The target is a plasmid stabilization system protein from Cyanophyceae.

Target sequence: MEVQFSKRAVRFLKKQDAKTADRIRQKILQLQSMLEVEGVIPFNELDIKKLKGQWDGYFRLRIGQIRVIFTVVAGEIEVLLIYDIDVRGSVYE

Starting antibody Fv, with heavy (HC) and light (LC) chains each numbered sequentially: VH: QVQLLESGAELARPGASVKLSCKASGYTFTNYFMQWVRQRPGQGLEWIGAINPKSLAARYSQKFKGKATLTADTSSSTASMQLSSLASEDSAVYYCARNLVKGGYWGQGTSVTVSS VL: DIQMTQSPSSLSASLGGKVTITCKANQDVNVAFAWYQHKPGKGPRLLIYYADDLESGISSRFSGSGSGRDYSFSISNLEPEDAATYYCLQFSSGGFTFGGGTKLEIK

Predicted structure:
Amino acid sequence: MEVQFSKRAVRFLKKQDAKTADRIRQKILQLQSMLEVEGVIPFNELDIKKLKGQWDGYFRLRIGQIRVIFTVVAGEIEVLLIYDIDVRGSVYE
Amino acid sequence: QVQLLESGAELARPGASVKLSCKASGYTFTNYFMQWVRQRPGQGLEWIGAINPKSLAARYSQKFKGKATLTADTSSSTASMQLSSLASEDSAVYYCARNLVKGGYWGQGTSVTVSS
Amino acid sequence: DIQMTQSPSSLSASLGGKVTITCKANQDVNVAFAWYQHKPGKGPRLLIYYADDLESGISSRFSGSGSGRDYSFSISNLEPEDAATYYCLQFSSGGFTFGGGTKLEIK
Repeated sequence: MEVQFSKRAVRFLKKQDAKTADRIRQKILQLQSMLEVEGVIPFNELDIKKLKGQWDGYFRLRIGQIRVIFTVVAGEIEVLLIYDIDVRGSVYE
Repeated sequence: QVQLLESGAELARPGASVKLSCKASGYTFTNYFMQWVRQRPGQGLEWIGAINPKSLAARYSQKFKGKATLTADTSSSTASMQLSSLASEDSAVYYCARNLVKGGYWGQGTSVTVSS
Repeated sequence: DIQMTQSPSSLSASLGGKVTITCKANQDVNVAFAWYQHKPGKGPRLLIYYADDLESGISSRFSGSGSGRDYSFSISNLEPEDAATYYCLQFSSGGFTFGGGTKLEIK
């Protein structure tokens, strides 16, 4: 499964210290691995919520105060798209 | 147009093995799990297992471990299920499905009859 | 494996009416839940996924709700083609489980 990061997600990661960026990357790798093995979003194993309204078709993975907005594109196992990464309550949301 | 074409009906003796096939067309075969589901006469749907056609890794319901073996051939866009040590309880209609959760497509079903 | 209790097992209703079918999981499935229609001689058809999302091409007469362990499915304004067997499906962690099914007859 390919993982693609939006320009927003890349900019957020570049702003983080190495420890925080690595923690985010490891959780995204865990999500990728579980999708490749199970073929479904691992709601029970990771802190994931289905989004509604304008975010219909998207999901939020929470890592402490950090939110990762993602979806799966081009089928179940082709591309994991990391659409955005931000801090909960950020003025840049 | 997405299509899953399953192999023809099977008649087998107890203790035999059969191999069912599911040929996919109209989409990129390696982008979706292939699922297998059965329905015994007068019974509900049972999930058998799934295969990732990119990695070729398969997962099985606990009930079907040792009974079913899932494989996939990307060159022919074909998923297959072998059923071993057939018993009368394995008489059922067997379905392949591209996905069970969203945007799913199902084959027409393959009848397997096990009789002595 | 996760176990599902689907209720009722059979149901009879009038054209234009409304029916509700329920499923209870033996553990929290976190909206990893779907509803299927199955008619004799046809493959099963997905109606609802993630508890309340309508599949593309499916009538808004079908709806779903629920969270945790408790899920409901409803059909409003019943039509003759709604006669079928309906199954819930959970897909939280590790695999899939169908409910026992509900056979719906239309009078």

All structures and binding outcomes here are computed predictions, not assay measurements.

## Mutant 1: HC Y32L, LC N30G, LC F91Y

HC Y32 packs against target G75 and E76, LC N30 lies against F43 and hydrogen-bonds to N44, and LC F91 rests on V40. Swapping all three is predicted to impair binding severely. No reliable pose emerges, so the loss cannot be traced to one site.

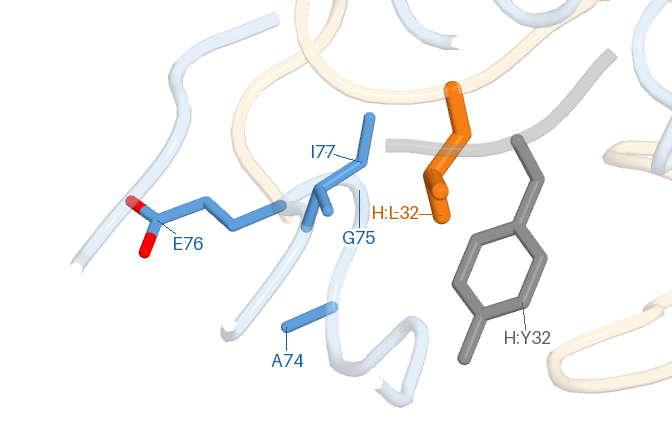
HC Y32L beside target G75 and E76, with the old side chain gray, the new one orange and the target blue. Each close-up shows one of several predicted models, with close polar atoms joined by dashes; the description keeps to bonds found in a majority of the models.

## Mutant 2: HC N31S, LC N30S

HC N31 hydrogen-bonds to the backbone of target A74, pairs its own backbone with E76 and I77, and touches E78. LC N30 meets F43 and N44. The double serine mutant is predicted to bind more tightly and becomes the best design so far. HC S31 keeps the backbone pairing and hydrogen-bonds to E78, while LC S30 retains only the F43 contact. A short hydroxyl side chain may suit the acidic E78, though either swap could be responsible.

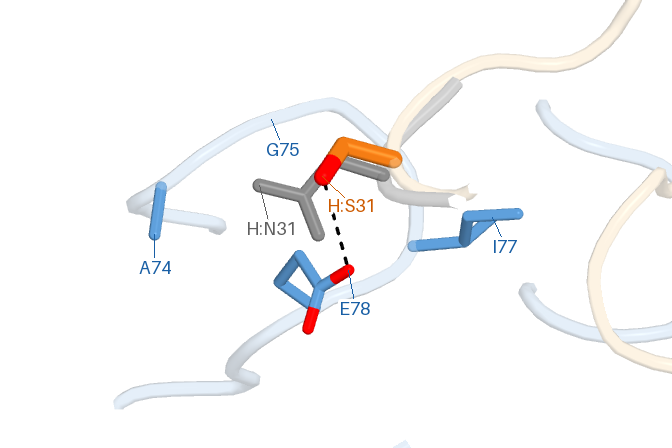
HC N31S near target A74, I77 and E78.

## Mutant 3: HC V101T, LC S92E, LC S93R

HC V101 grazes target V40, LC S92 grazes N44, and LC S93 hydrogen-bonds to E45. The mutant ranks higher, and its swaps are carried forward. LC R93 packs against M34 and E38 and forms salt bridges with E38 and E45, while the other new residues remain peripheral. A long, positive side chain reaching two glutamates is the likeliest explanation.

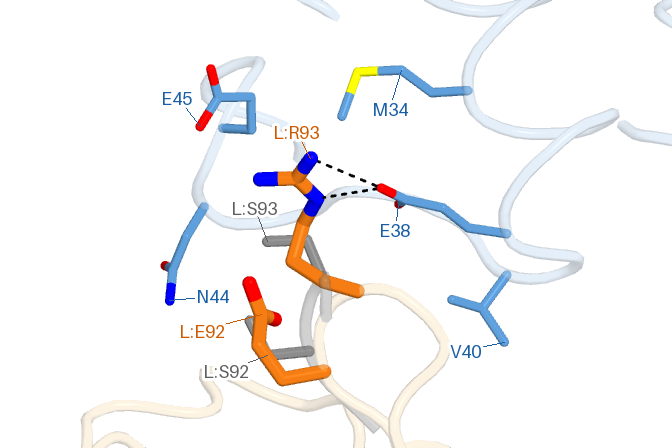
LC S93R and S92E among target M34, E38, N44 and E45.

## Mutant 4: HC T30M, HC Y32G, LC F96P

HC Y32 covers target G75 and E76, whereas HC T30 only brushes I77 and E78, and LC F96 brushes V40. This mutant underperforms in silico. None of the new residues holds a steady contact, and HC S31 loses its bonds to E76, I77 and E78. Glycine may leave CDR-H1 too flexible to maintain them.

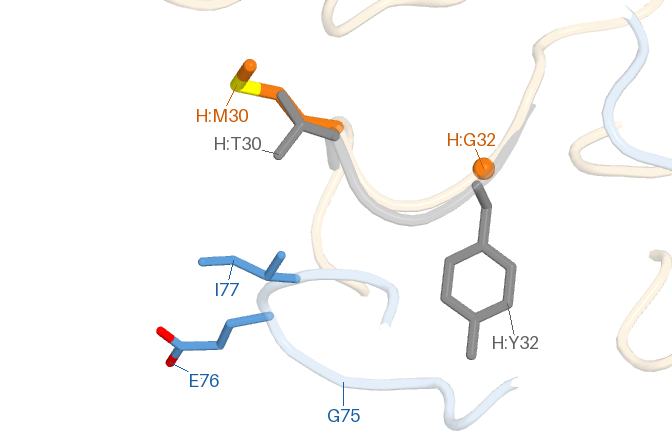
HC Y32G and T30M beside target G75, E76 and I77.

## Mutant 5: HC N52D, HC P53F, LC V29T

HC N52 hydrogen-bonds to the backbone of target E36, while HC P53 and LC V29 lightly touch I77 and N44, respectively. Much weaker binding is predicted, with no dependable pose. Aspartate lacks asparagine's hydrogen-bond donor and brings negative charge to an acidic patch, although losing proline could also distort the loop.

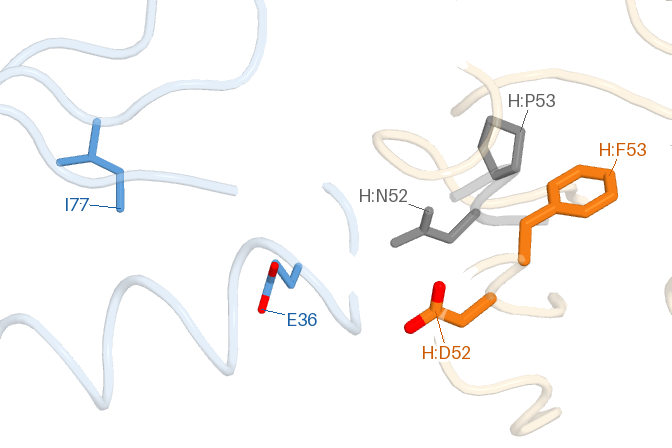
HC N52D and P53F near target E36 and I77.

## Mutant 6: HC Y32R, HC K54N

HC Y32 lies on target G75 and E76, and HC K54 forms a salt bridge with E78. The mutant ranks lower. HC R32 reaches the G75 backbone and E78, but HC N54 has no steady partner and HC S31 again loses its bonds. Arginine's new contacts apparently cannot offset these losses.

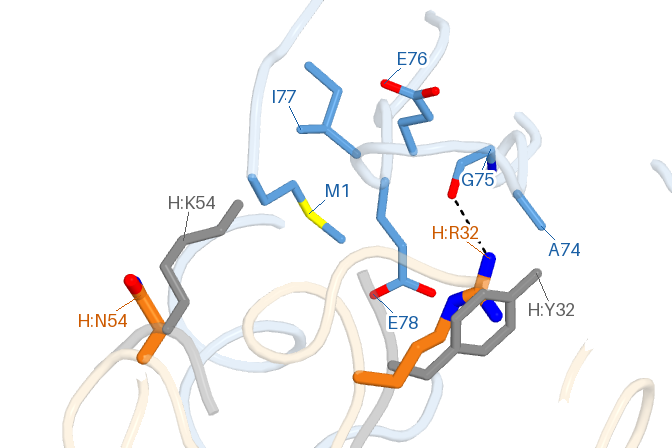
HC Y32R and K54N with target G75, E76 and E78.

## Mutant 7: HC Y32F, LC F91M

These swaps replace the rings resting on target G75 and E76 (HC Y32) and on V40 (LC F91). The result is expected to be a far weaker binder. Both new residues keep those contacts, while LC D28 loses its hydrogen bonds to N44. The contacts do not readily explain so large a drop.

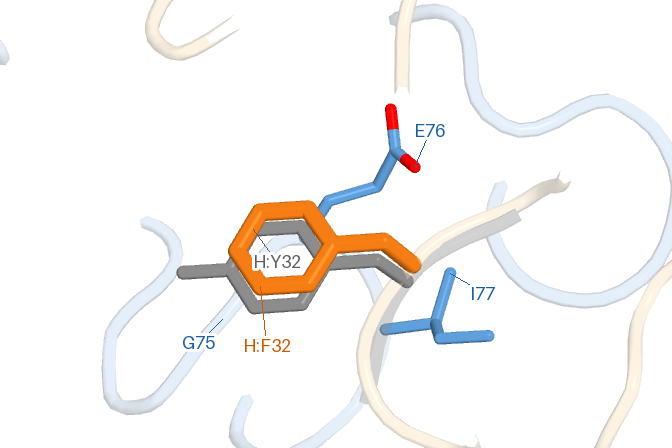
HC Y32F against target G75 and E76.

## Mutant 8: HC N52T, LC F91E, LC G94S

HC N52 bonds to the target E36 backbone, LC F91 covers V40, and LC G94 skims E38 and V40. The mutant ranks far lower and has no credible pose. Placing a charge against hydrophobic V40 is plausibly costly, and threonine may be too short to reach E36.

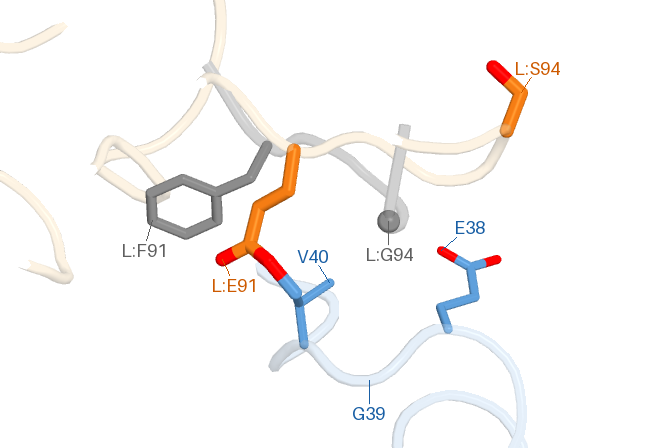
LC F91E and G94S near target E38, G39 and V40.

## Mutant 9: HC N52A, LC R93K

HC N52 supplies the bond to target E36, and LC R93 bridges E38 and E45. These swaps are predicted to impair binding sharply, leaving the pose unresolved. Alanine cannot make the side-chain bond, and lysine, although positive, may span two glutamates less well than arginine's broad guanidinium group.

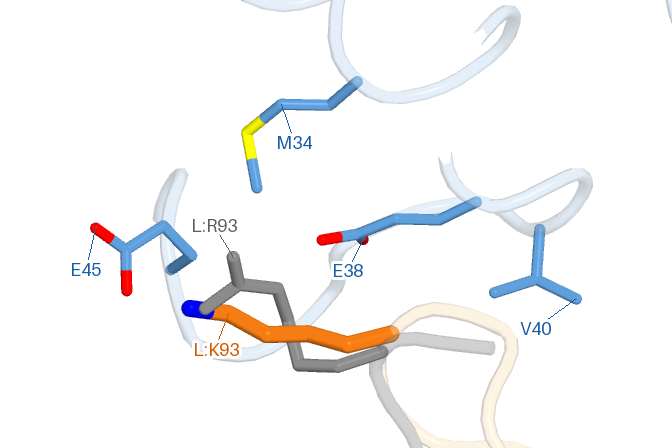
LC R93K laid onto the earlier design's pose, with target M34, E38 and E45.

## Mutant 10: HC S31F, LC A32V, LC F91I

HC S31 bonds to target E76, I77 and E78, LC A32 grazes F43, and LC F91 contacts V40. In silico, the mutant underperforms badly, without a trustworthy pose. Phenylalanine removes the hydroxyl facing E78 and may crowd the backbone pairing, though the LC swaps could also contribute.

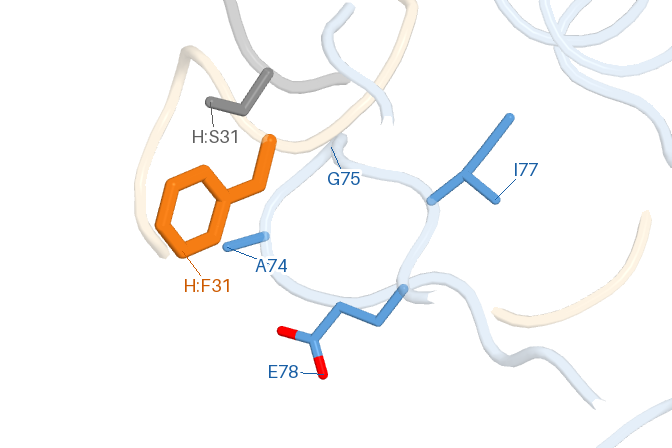
HC S31F near target A74, I77 and E78.

## Mutant 11: HC Y32Q, LC D28W

HC Y32 sits against target G75 and E76, and LC D28 hydrogen-bonds to N44 through both backbone and side chain. A much weaker binder is expected, and its placement is uncertain. Bulky tryptophan may disrupt the N44 bonds, while flexible glutamine may pack less well than tyrosine.

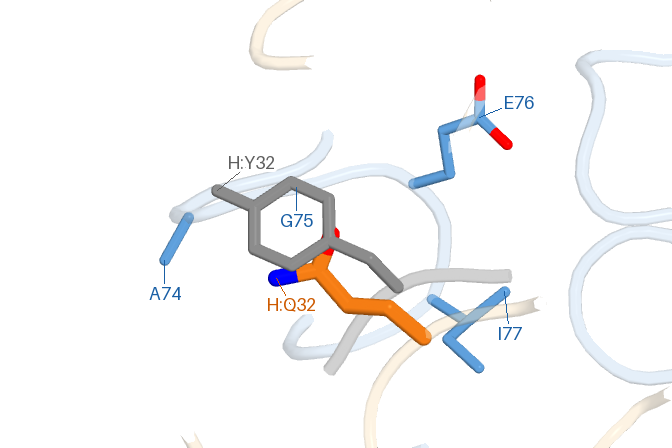
HC Y32Q beside target G75 and E76.

## Mutant 12: HC N99H, LC G94A, LC F96N

HC N99 hydrogen-bonds to target E76, while LC G94 and LC F96 lie at the edge of V40. The combination ranks far lower. HC H99 and LC N96 make no steady contact, and LC A94 only skims E38. Histidine may be too bulky beside E76.

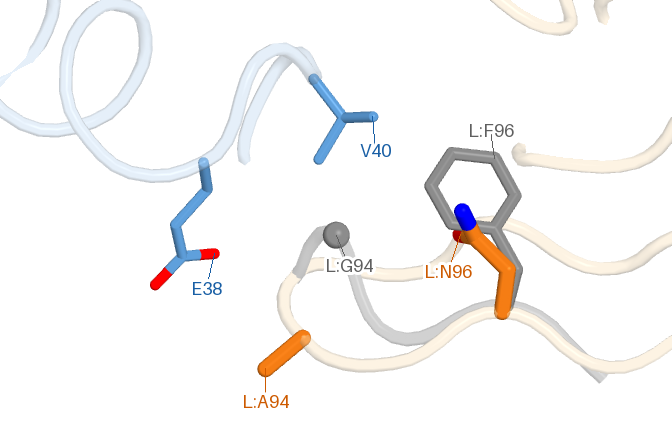
LC G94A and F96N near target E38 and V40.

## Mutant 13: HC Y32I, LC F91Y

The swaps alter the HC Y32 contact with target G75 and E76 and the LC F91 contact with V40. Predicted binding is essentially unchanged, and neither is kept. HC I32 still packs against E76, and LC Y91 against V40. HC S31 loses its E78 bond, perhaps offset by added LC packing on F43 and K50. LC F91Y is tolerated here, suggesting that it does not alone explain mutant 1.

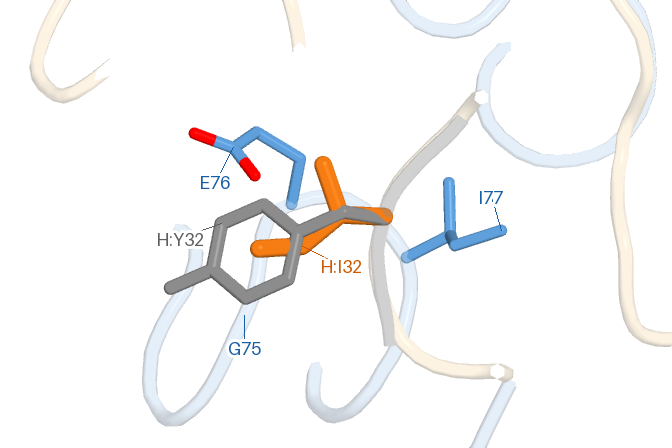
HC Y32I with target G75, E76 and I77.

## Mutant 14: LC D52G, LC D53Y

LC D52 forms salt bridges with target K50 and K52. LC D53 also pairs with K50 but lies near the like-charged D56. The mutant is predicted to bind far more weakly, with no convincing pose. Losing both acids facing the lysines probably outweighs any relief of repulsion from D56.

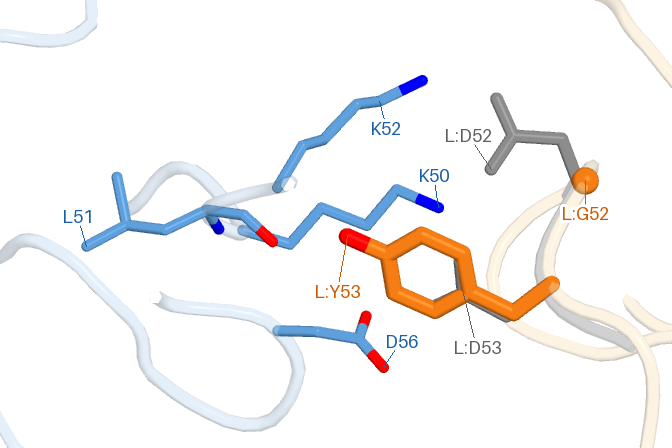
LC D53Y and D52G laid onto the earlier design's pose, with target K50, K52 and D56.

## Mutant 15: HC N99G, HC G103D, LC V29I

HC N99 bonds to target E76, HC G103 has no steady contact, and LC V29 grazes N44. This mutant outperforms the best design so far in silico and replaces it. The new residues touch the target little or not at all, but HC S31 and HC K54 gain bonds to the backbones of A74 and I77, respectively. Removing the HC 99 side chain may let this target loop settle closer, though no swap is tested alone.

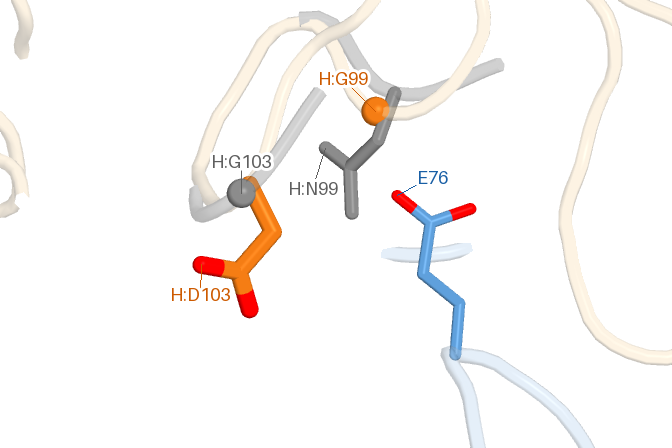
HC N99G and G103D with target E76.

## Mutant 16: HC F33M, LC A32T, LC Y50G

HC F33 packs against target E36, E38, G39 and I77 and bonds through its backbone to E76. LC Y50 lies against F43, K50 and F59, with a backbone bond to K50, and LC A32 brushes F43. Predicted binding is greatly impaired, and no firm pose remains. The loss of two extensively packed rings is the probable cause.

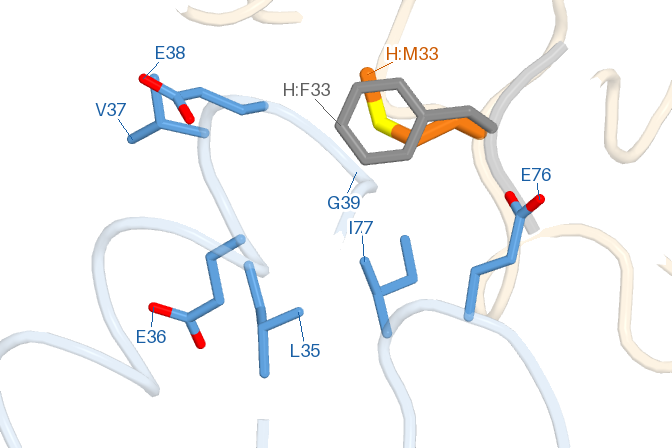
HC F33M laid onto the earlier design's pose, with target E36, E38, G39 and I77.

## Mutant 17: HC L100N, LC Y50I

HC L100 only skims target E76, whereas LC Y50 spans F43, K50 and F59. The mutant ranks much lower and cannot be placed reliably. As in mutant 16, the tyrosine is gone, suggesting that this aromatic patch prefers a flat ring to mere hydrophobicity.

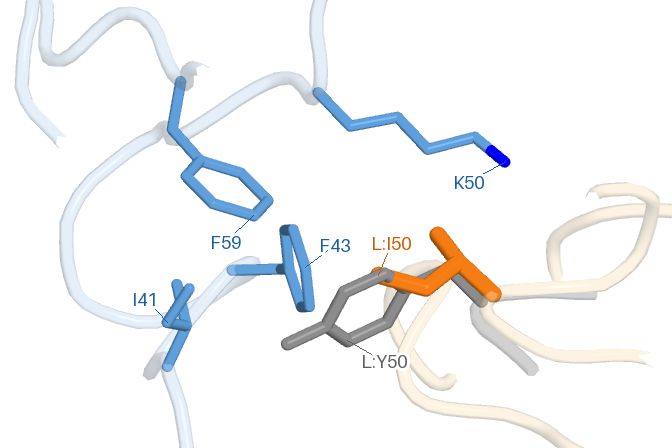
LC Y50I laid onto the earlier design's pose, with target F43, K50 and F59.

## Mutant 18: HC G99Q, LC Y49I

HC G99 lightly touches target E76, and the framework residue LC Y49 has no steady contact. The pair is expected to make a far weaker binder. Neither new residue engages the target, and HC S31 loses its bonds to E76, I77 and E78. As with histidine, bulk at HC 99 may displace the target loop, although the framework swap could also matter.

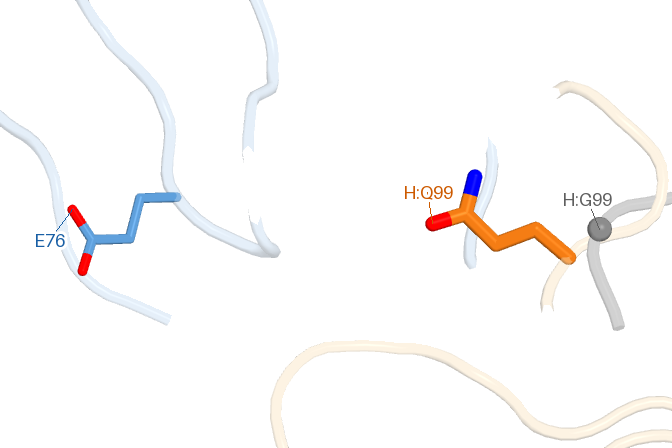
HC G99Q beside target E76.

## The resulting design

The best design overall is mutant 15, which also carries the swaps of mutants 2 and 3. It ranks far higher than the start and has a confidently predicted interface.

Final sequence: VH: QVQLLESGAELARPGASVKLSCKASGYTFTSYFMQWVRQRPGQGLEWIGAINPKSLAARYSQKFKGKATLTADTSSSTASMQLSSLASEDSAVYYCARGLTKDGYWGQGTSVTVSS VL: DIQMTQSPSSLSASLGGKVTITCKANQDISVAFAWYQHKPGKGPRLLIYYADDLESGISSRFSGSGSGRDYSFSISNLEPEDAATYYCLQFERGGFTFGGGTKLEIK

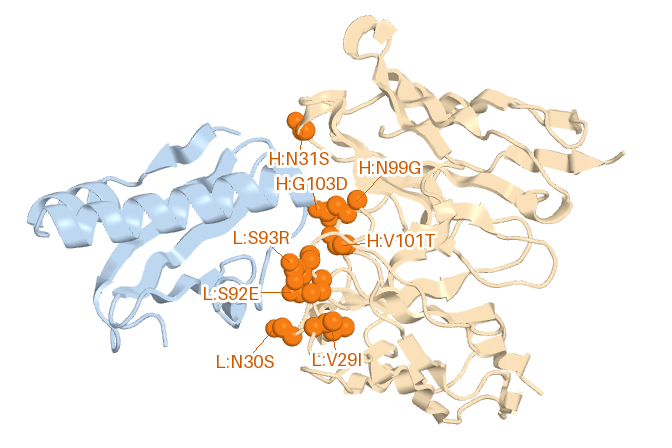
The final complex, with the target pale blue, the binder pale orange and side chains differing from the start as orange spheres.

Because swaps come in groups, preferences at single positions remain inferences. Along target A74 to E78, the predictions favor a small hydroxyl residue at HC 31 with its backbone pairing intact, tyrosine at HC 32 (isoleucine is tolerated in one pairing), lysine at HC 54 and little bulk at HC 99. They favor aromatic rings at HC 33 against target E36 to G39, at LC 50 against F43 and F59, and at LC 91 against V40.

The preferred polar partners are asparagine at HC 52 for the target E36 backbone, aspartate at LC 28 for N44, arginine at LC 93 for E38 and E45, and acids at LC 52 and LC 53 for K50 and K52. The predictions argue against removing the three aromatic anchors, stripping these polar partners, putting charge against V40 or crowding the loop around E76.